# Nanobody design review: a DUF6912 protein from Gleimia hominis

The target is a DUF6912 family protein from Gleimia hominis, or possibly one domain of it. Its site is mostly helical and mixes acidic side chains with hydrophobic surface.

Target sequence: MRVFLPITAQELQLSTPPQREYYAPKADATGAADQEIAEYEATMEACLASLELIRDRGDFTRRCVLAVDLPNQGPIQWSDVVAILIDDPHVSSLVNAACQAQTQDAADKAVAALYNHLPLWYDISERERLIYQVGADL

Starting nanobody: EVQLVESGGGLVQAGGSLGLSCSASGLTVRFNYMGWYRQAPGKQREFVARIGLAGGTTYADTVKGRFTISRDNAKNTVYLQMNSLKPEDTAVYYCSSRSFLLEDYWGQGTLVTVSS

Initially, CDR1 reaches target Q104, D108 and Y115, CDR2 lies against target E41 and E45, and CDR3 covers a patch around target L48, L51 and A107. All structures are computed, and each outcome comes from comparing predicted interfaces, with nothing measured. Swaps always refer to the nanobody.

## 1. F100Y

In CDR3, F100 rests on target L48, L51, E52, A98, A107 and V111. Predicted binding is stronger with tyrosine, and this variant becomes the current lead. Y100 stays on target L48 but now hydrogen bonds to E45, while binder L102 settles against target Q102 and A107. These gains probably outweigh the lost packing.

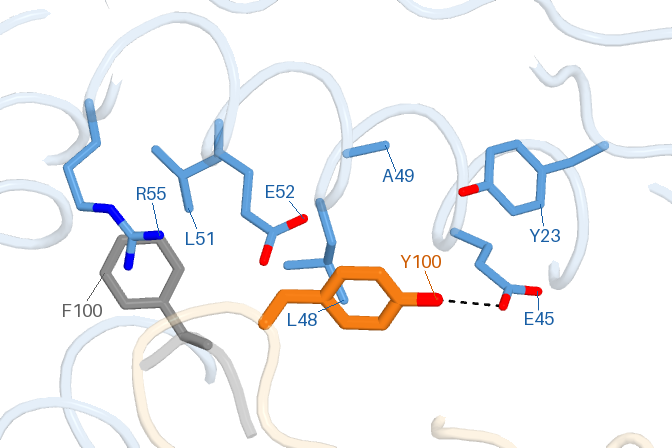
F100Y is shown with the old side chain gray, the new one orange, and target residues including E45 and L48 blue. Each close-up shows one of several predicted models, with close polar atoms joined by dashes; the text follows the consensus of the predictions, so the two can differ.

## 2. T28L/R50K

T28 in CDR1 hydrogen bonds to target D108 through backbone and side chain, and R50 in CDR2 forms a salt bridge with target E45. The calculation disfavors the pair. K50 keeps the bridge, but L28 lacks the side-chain bond, and binder Y100 loses its bond to E45. Either loss could be responsible.

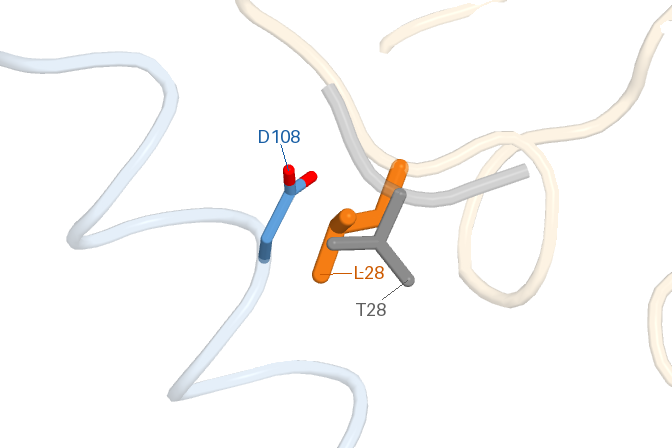
T28L is shown beside target D108.

## 3. Y100L

Y100 lies on target L48 and bonds to E45. With leucine, computed binding goes down. L100 touches target L48, L51 and V111 and makes a backbone bond to R55, which in this setting apparently cannot replace the hydroxyl's bond.

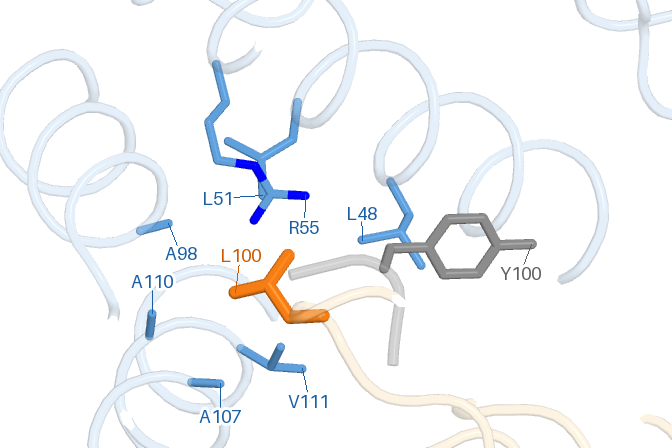
Y100L is shown among target L48, L51, R55 and V111.

## 4. L27I/R50H

L27 in CDR1 leans on target Q104, and R50 pairs with target E45. This variant comes out behind in the prediction. I27 still reaches Q104, but H50 has no lasting contact and binder Y100 also loses its bond to E45. Leaving that carboxylate without these partners is a plausible cost.

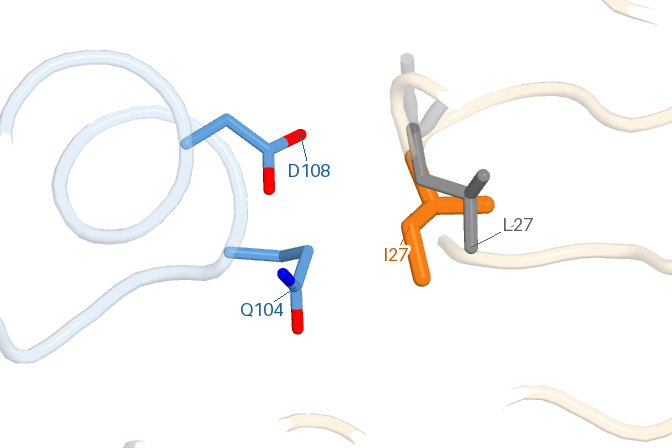
L27I is shown near target Q104 and D108.

## 5. G52L

G52 in CDR2 only grazes target E41. Leucine is expected to reduce affinity. It lies against target E45, which loses its links to binder R50 and Y100, and the binder L53 backbone releases target E41. The added bulk seems to disrupt the polar network this lead relies on.

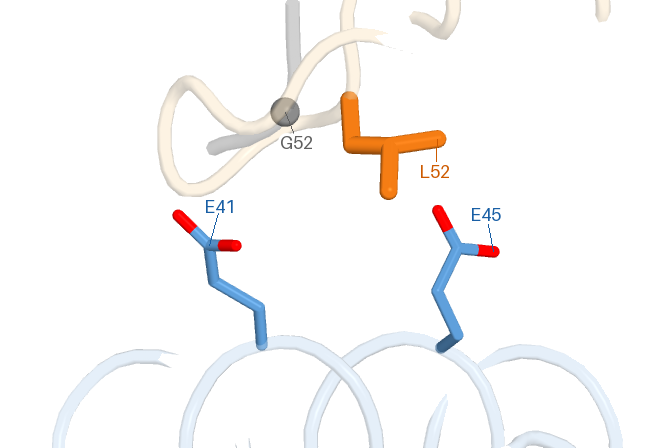
G52L is shown with target E41 and E45.

## 6. F31Y/G52L/A54F/Y100L

F31 in CDR1 sits on target V111 and A112. G52 skims target E41, A54 contacts target Y40 and E41, and Y100 bonds to target E45. The calculation favors the combination, which becomes the current lead.

F54 spreads across target E41, M44, E45, L48 and Y115, and binder Y31 also reaches Y115. The backbones of binder L53 and F54 now bond to E45 as the R50 salt bridge disappears. G52L and Y100L each fall behind alone, so the rearranged CDR2 may accommodate them by giving E45 other partners. No single swap can take the credit.

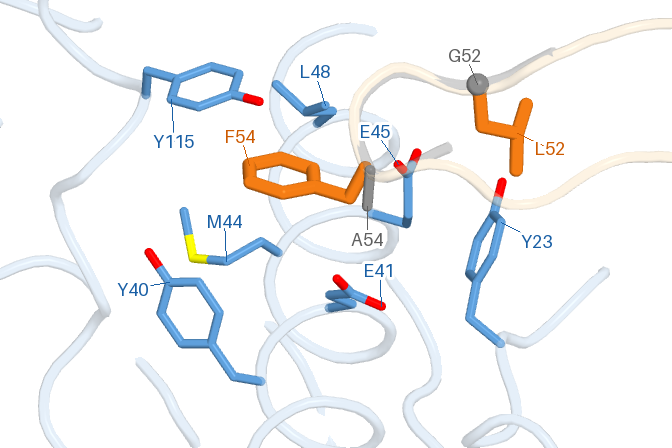
A54F and G52L are shown near target E41, M44, E45 and Y115, with the old binder laid onto the new pose.

## 7. L27Y

L27 rests against target Q104. Predicted binding is far weaker with tyrosine. Y27 still touches Q104, and binder S99 even gains a bond to it, so the contacts do not explain the drop.

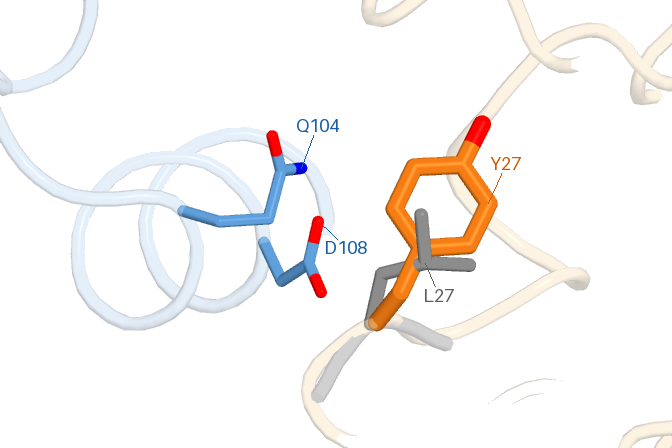
L27Y is shown beside target Q104 and D108.

## 8. L53R/L101Y

L53 touches target L48, and its backbone bonds to target E45 and Y115. L101 in CDR3 lies among target L51, R55, A98 and A107. Computed binding goes down sharply. R53 gains salt bridges with target E45 and E52 but loses the Y115 bond, and Y101 retains only target R55. The ring may fit poorly where leucine nestles.

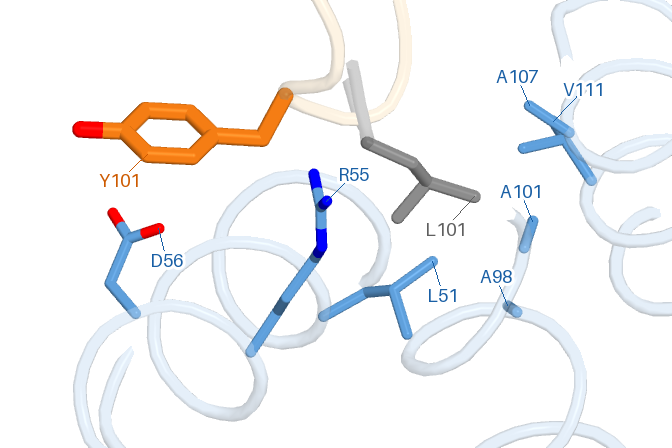
L101Y is shown with target L51, R55, A98 and A107.

## 9. Y31F/Y33L/L53V/L100Y

Y31 covers target V111, A112 and Y115, while Y33 brushes the target helix from E45 to E52. L53 and L100 both touch target L48. Predicted binding is about unchanged, and the current lead stays. Y100 regains its bond to target E45 and L33 has no stable contact. That bond may matter less now that the CDR2 backbone engages E45.

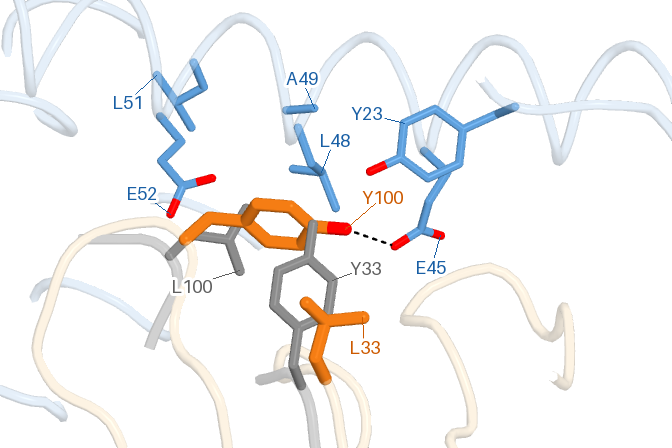
L100Y and Y33L are shown near target E45, L48, A49 and E52.

## 10. L53K/L102G

L53 sits on target L48, and L102 in CDR3 lies along target Q102, T103, Q104 and A107. The variant comes out level in the prediction and is not kept. K53 preserves the backbone bonds and adds a salt bridge to target E52, while G102 leaves the surface. Gains and losses may cancel.

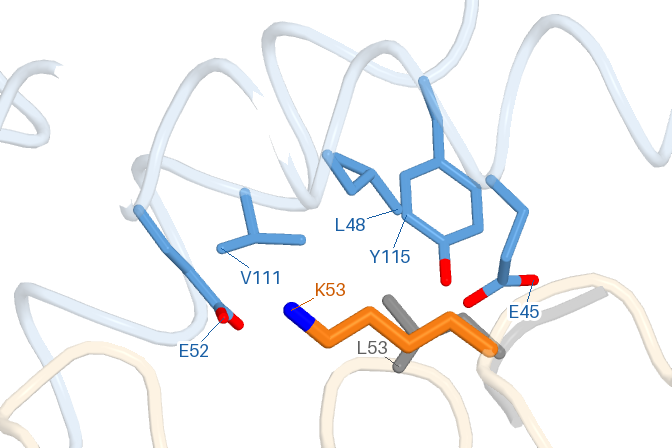
L53K is shown with target E45, L48, E52 and Y115.

## 11. Y33M/L53M/S99G/L100Y

Y33 lightly touches the helix bearing target E52, and S99 in CDR3 grazes target Q104 and A107. L53 and L100 share target L48. The set is disfavored by the calculation. M33 and G99 make no lasting contact, and M53 trades its backbone bond to target Y115 for wider packing. A bond from binder Y100 to target E45 apparently does not compensate.

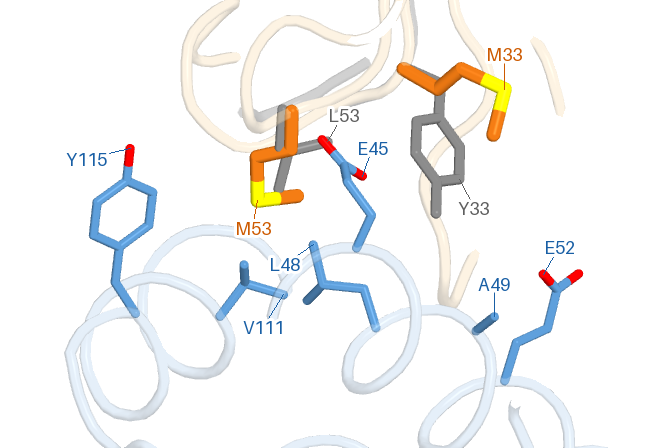
L53M and Y33M are shown near target L48, E52, V111 and Y115.

## 12. Y33K/L102G

Y33 makes only glancing contact around target E52, and L102 lies on target Q102 through Q104 and A107. This pair comes out ahead in the prediction and becomes the current lead.

K33 forms a salt bridge with target E52, replacing the one from binder R98. G102 gives up its contacts, but binder S99 bonds to target Q104 and binder L100 reaches target R55 and A98. Since L102G also appears in the level variant 10, a well-placed positive charge is a plausible explanation, though neither swap is tested alone.

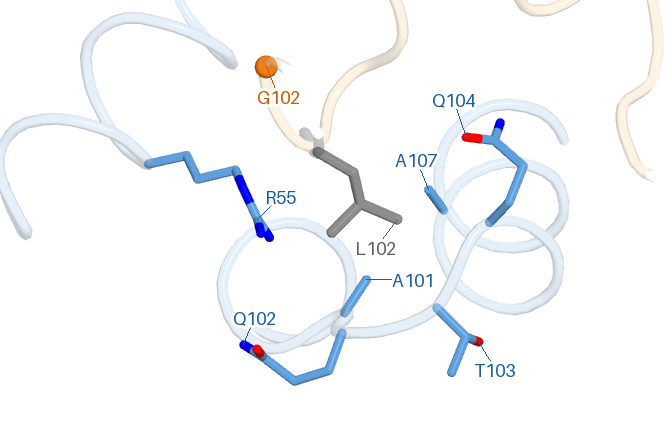
L102G is shown with target Q102, T103, Q104 and A107.

## 13. G26L/Y31F/L53I/L100F

G26 in CDR1 skims target Q104, Y31 spans target D108 to Y115, and L53 touches target L48. L100 sits among target L51, R55, A98, A107 and V111. These swaps are expected to reduce affinity greatly. F31 loses target D108, I53 loses the backbone bond to target Y115, and F100 exchanges target A107 for E52. These modest changes may add up, but none clearly explains so large a fall.

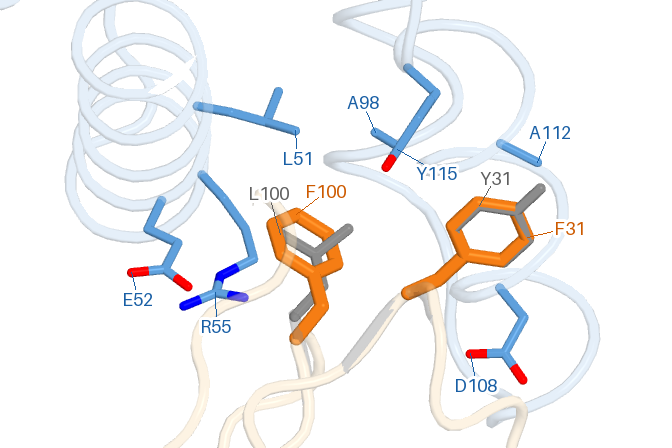
L100F and Y31F are shown with target L51, R55, D108 and Y115.

## 14. G26S/T28V

G26 brushes target Q104, and T28 holds target D108 through backbone and hydroxyl. The variant falls far behind in the prediction. V28 makes neither bond, S26 has no stable contact, and binder L27 slips off Q104. Valine has threonine's shape without its hydroxyl, which suggests that this group helps anchor CDR1, although G26S may contribute.

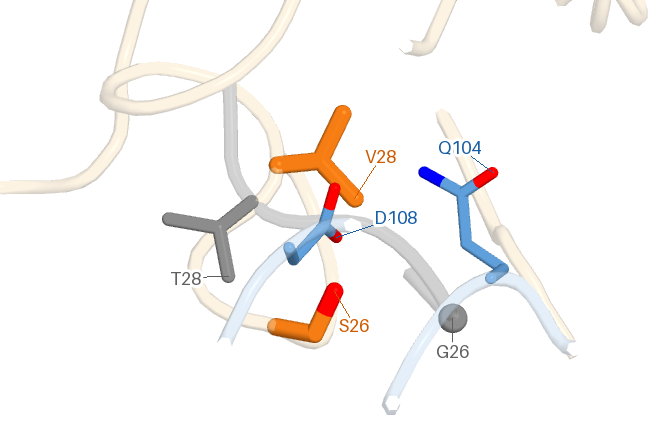
T28V and G26S are shown beside target Q104 and D108.

## 15. T28N/Y31N/K33I/L53M

T28 bonds to target D108, and Y31 covers target D108, V111, A112 and Y115. K33 pairs with target E52, and the L53 backbone bonds to target E45 and Y115. Predicted binding is much weaker. N28 keeps only its backbone bond, N31 loses A112 and Y115, I33 cannot form the salt bridge, and M53 loses the Y115 bond. The cost is probably shared.

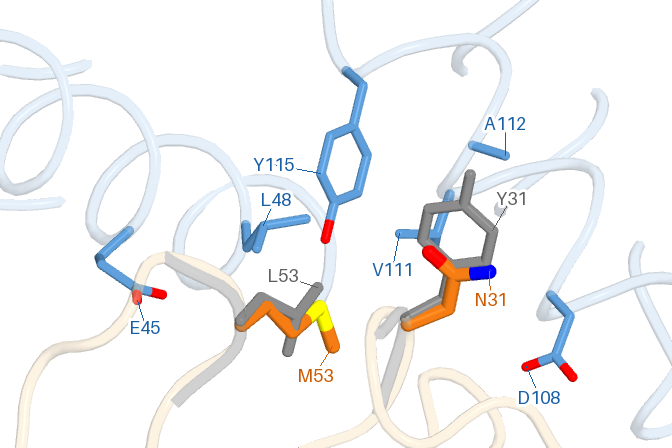
Y31N and L53M are shown near target L48, V111, A112 and Y115.

## 16. M34Q/L53P/R98Y/E103I

M34 in CDR1 and R98 and E103 in CDR3 have no lasting contacts, while the L53 backbone bonds to target E45 and Y115. Computed binding holds about steady, and the current lead stays. P53 loses those bonds but remains on target L48. New contacts may compensate: binder R30 bonds to target Y115, R50 pairs with target E21, and L52 touches target Y23.

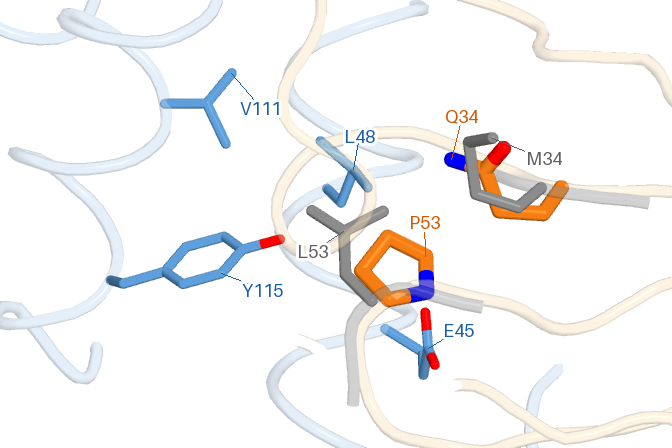
L53P and M34Q are shown with target E45, L48 and Y115.

## 17. L101Q

L101 now lies on target A101, Q102, T103 and A107. The calculation disfavors glutamine. Q101 bonds to the target backbone at Q102 and Q104, but binder S99 loses its Q104 bond and binder L100 its packing against target R55. The new bonds may not repay the cost of stripping water from an amide.

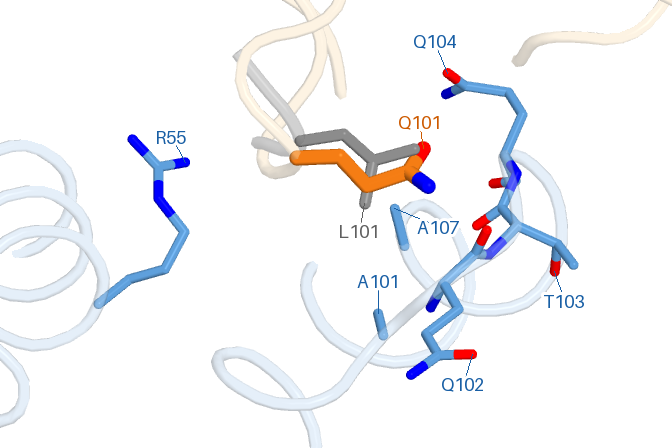
L101Q is shown among target Q102, T103, Q104 and A107.

## 18. T28N/M34N/L53P/G56S

T28 bonds to target D108 and L53 to target E45 and Y115, while M34 and CDR2's G56 have no stable contacts. Computed binding goes down. Binder G55 and S56 gain backbone bonds to E45, but N28 and P53 lose their backbone bonds, and binder V2 and N32 release target Q104. A loosened CDR1 is a possible cause, since variant 16 tolerates proline.

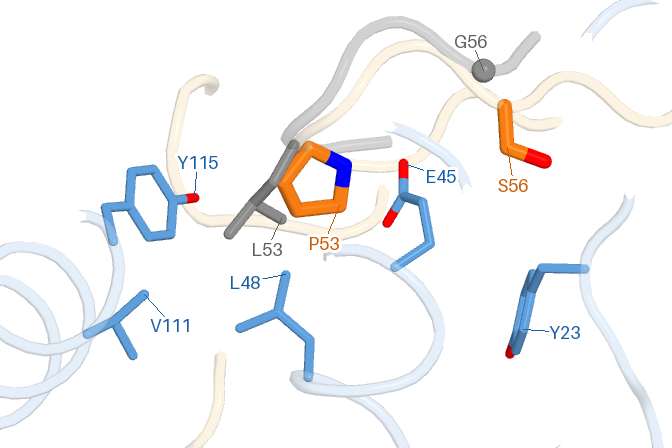
L53P and G56S are shown near target Y23, E45, L48 and Y115.

## What this target wants from a binder

The best design is variant 12, which builds on variants 1 and 6 and differs from the start by F31Y/Y33K/G52L/A54F/F100L/L102G. Its predicted binding is far stronger than the starting nanobody's, and its interface is modelled with confidence.

Final nanobody: EVQLVESGGGLVQAGGSLGLSCSASGLTVRYNKMGWYRQAPGKQREFVARILLFGGTTYADTVKGRFTISRDNAKNTVYLQMNSLKPEDTAVYYCSSRSLLGEDYWGQGTLVTVSS

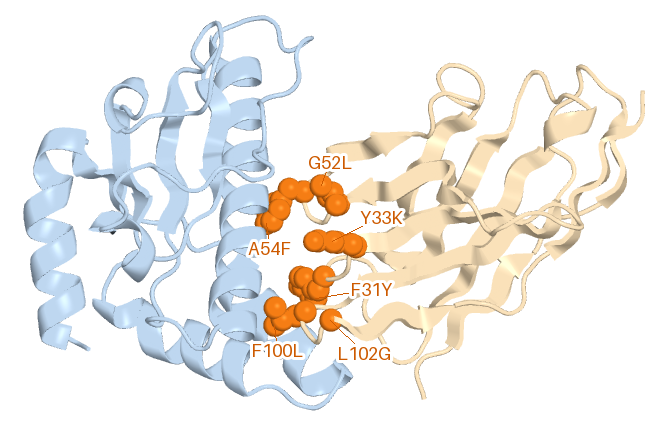
The final complex is shown with the target pale blue, the binder pale orange, and side chains that differ from the start as orange spheres.

In CDR1, the predictions favor polar anchors beside an aromatic ring. Binder T28 and N32 bond to target D108, with N32 also holding Q104. Binder Y31 covers target V111, A112 and Y115, and binder K33 supplies a positive charge for target E52.

In CDR2, they favor hydrophobic side chains on a backbone that bonds to target E45, with binder F54 spanning target E41, M44 and Y115. Binder L52 is favored only in combination, and position 53 accepts valine, lysine or proline within variants that come out level.

In CDR3, they favor leucines in the final setting: binder L100 against target L51, A98 and V111, and binder L101 along the target loop from A101 to T103. Position 102 can do without a side chain, and tyrosine at 100 shows an advantage only before CDR2 rearranges.

The predictions argue against tyrosine at binder position 27 and glutamine at 101. Every variant that replaces binder G26 or T28 also falls behind, though always with other swaps present. Extra hydrogen bonds or salt bridges do not reliably raise computed binding when existing anchors or packing are lost.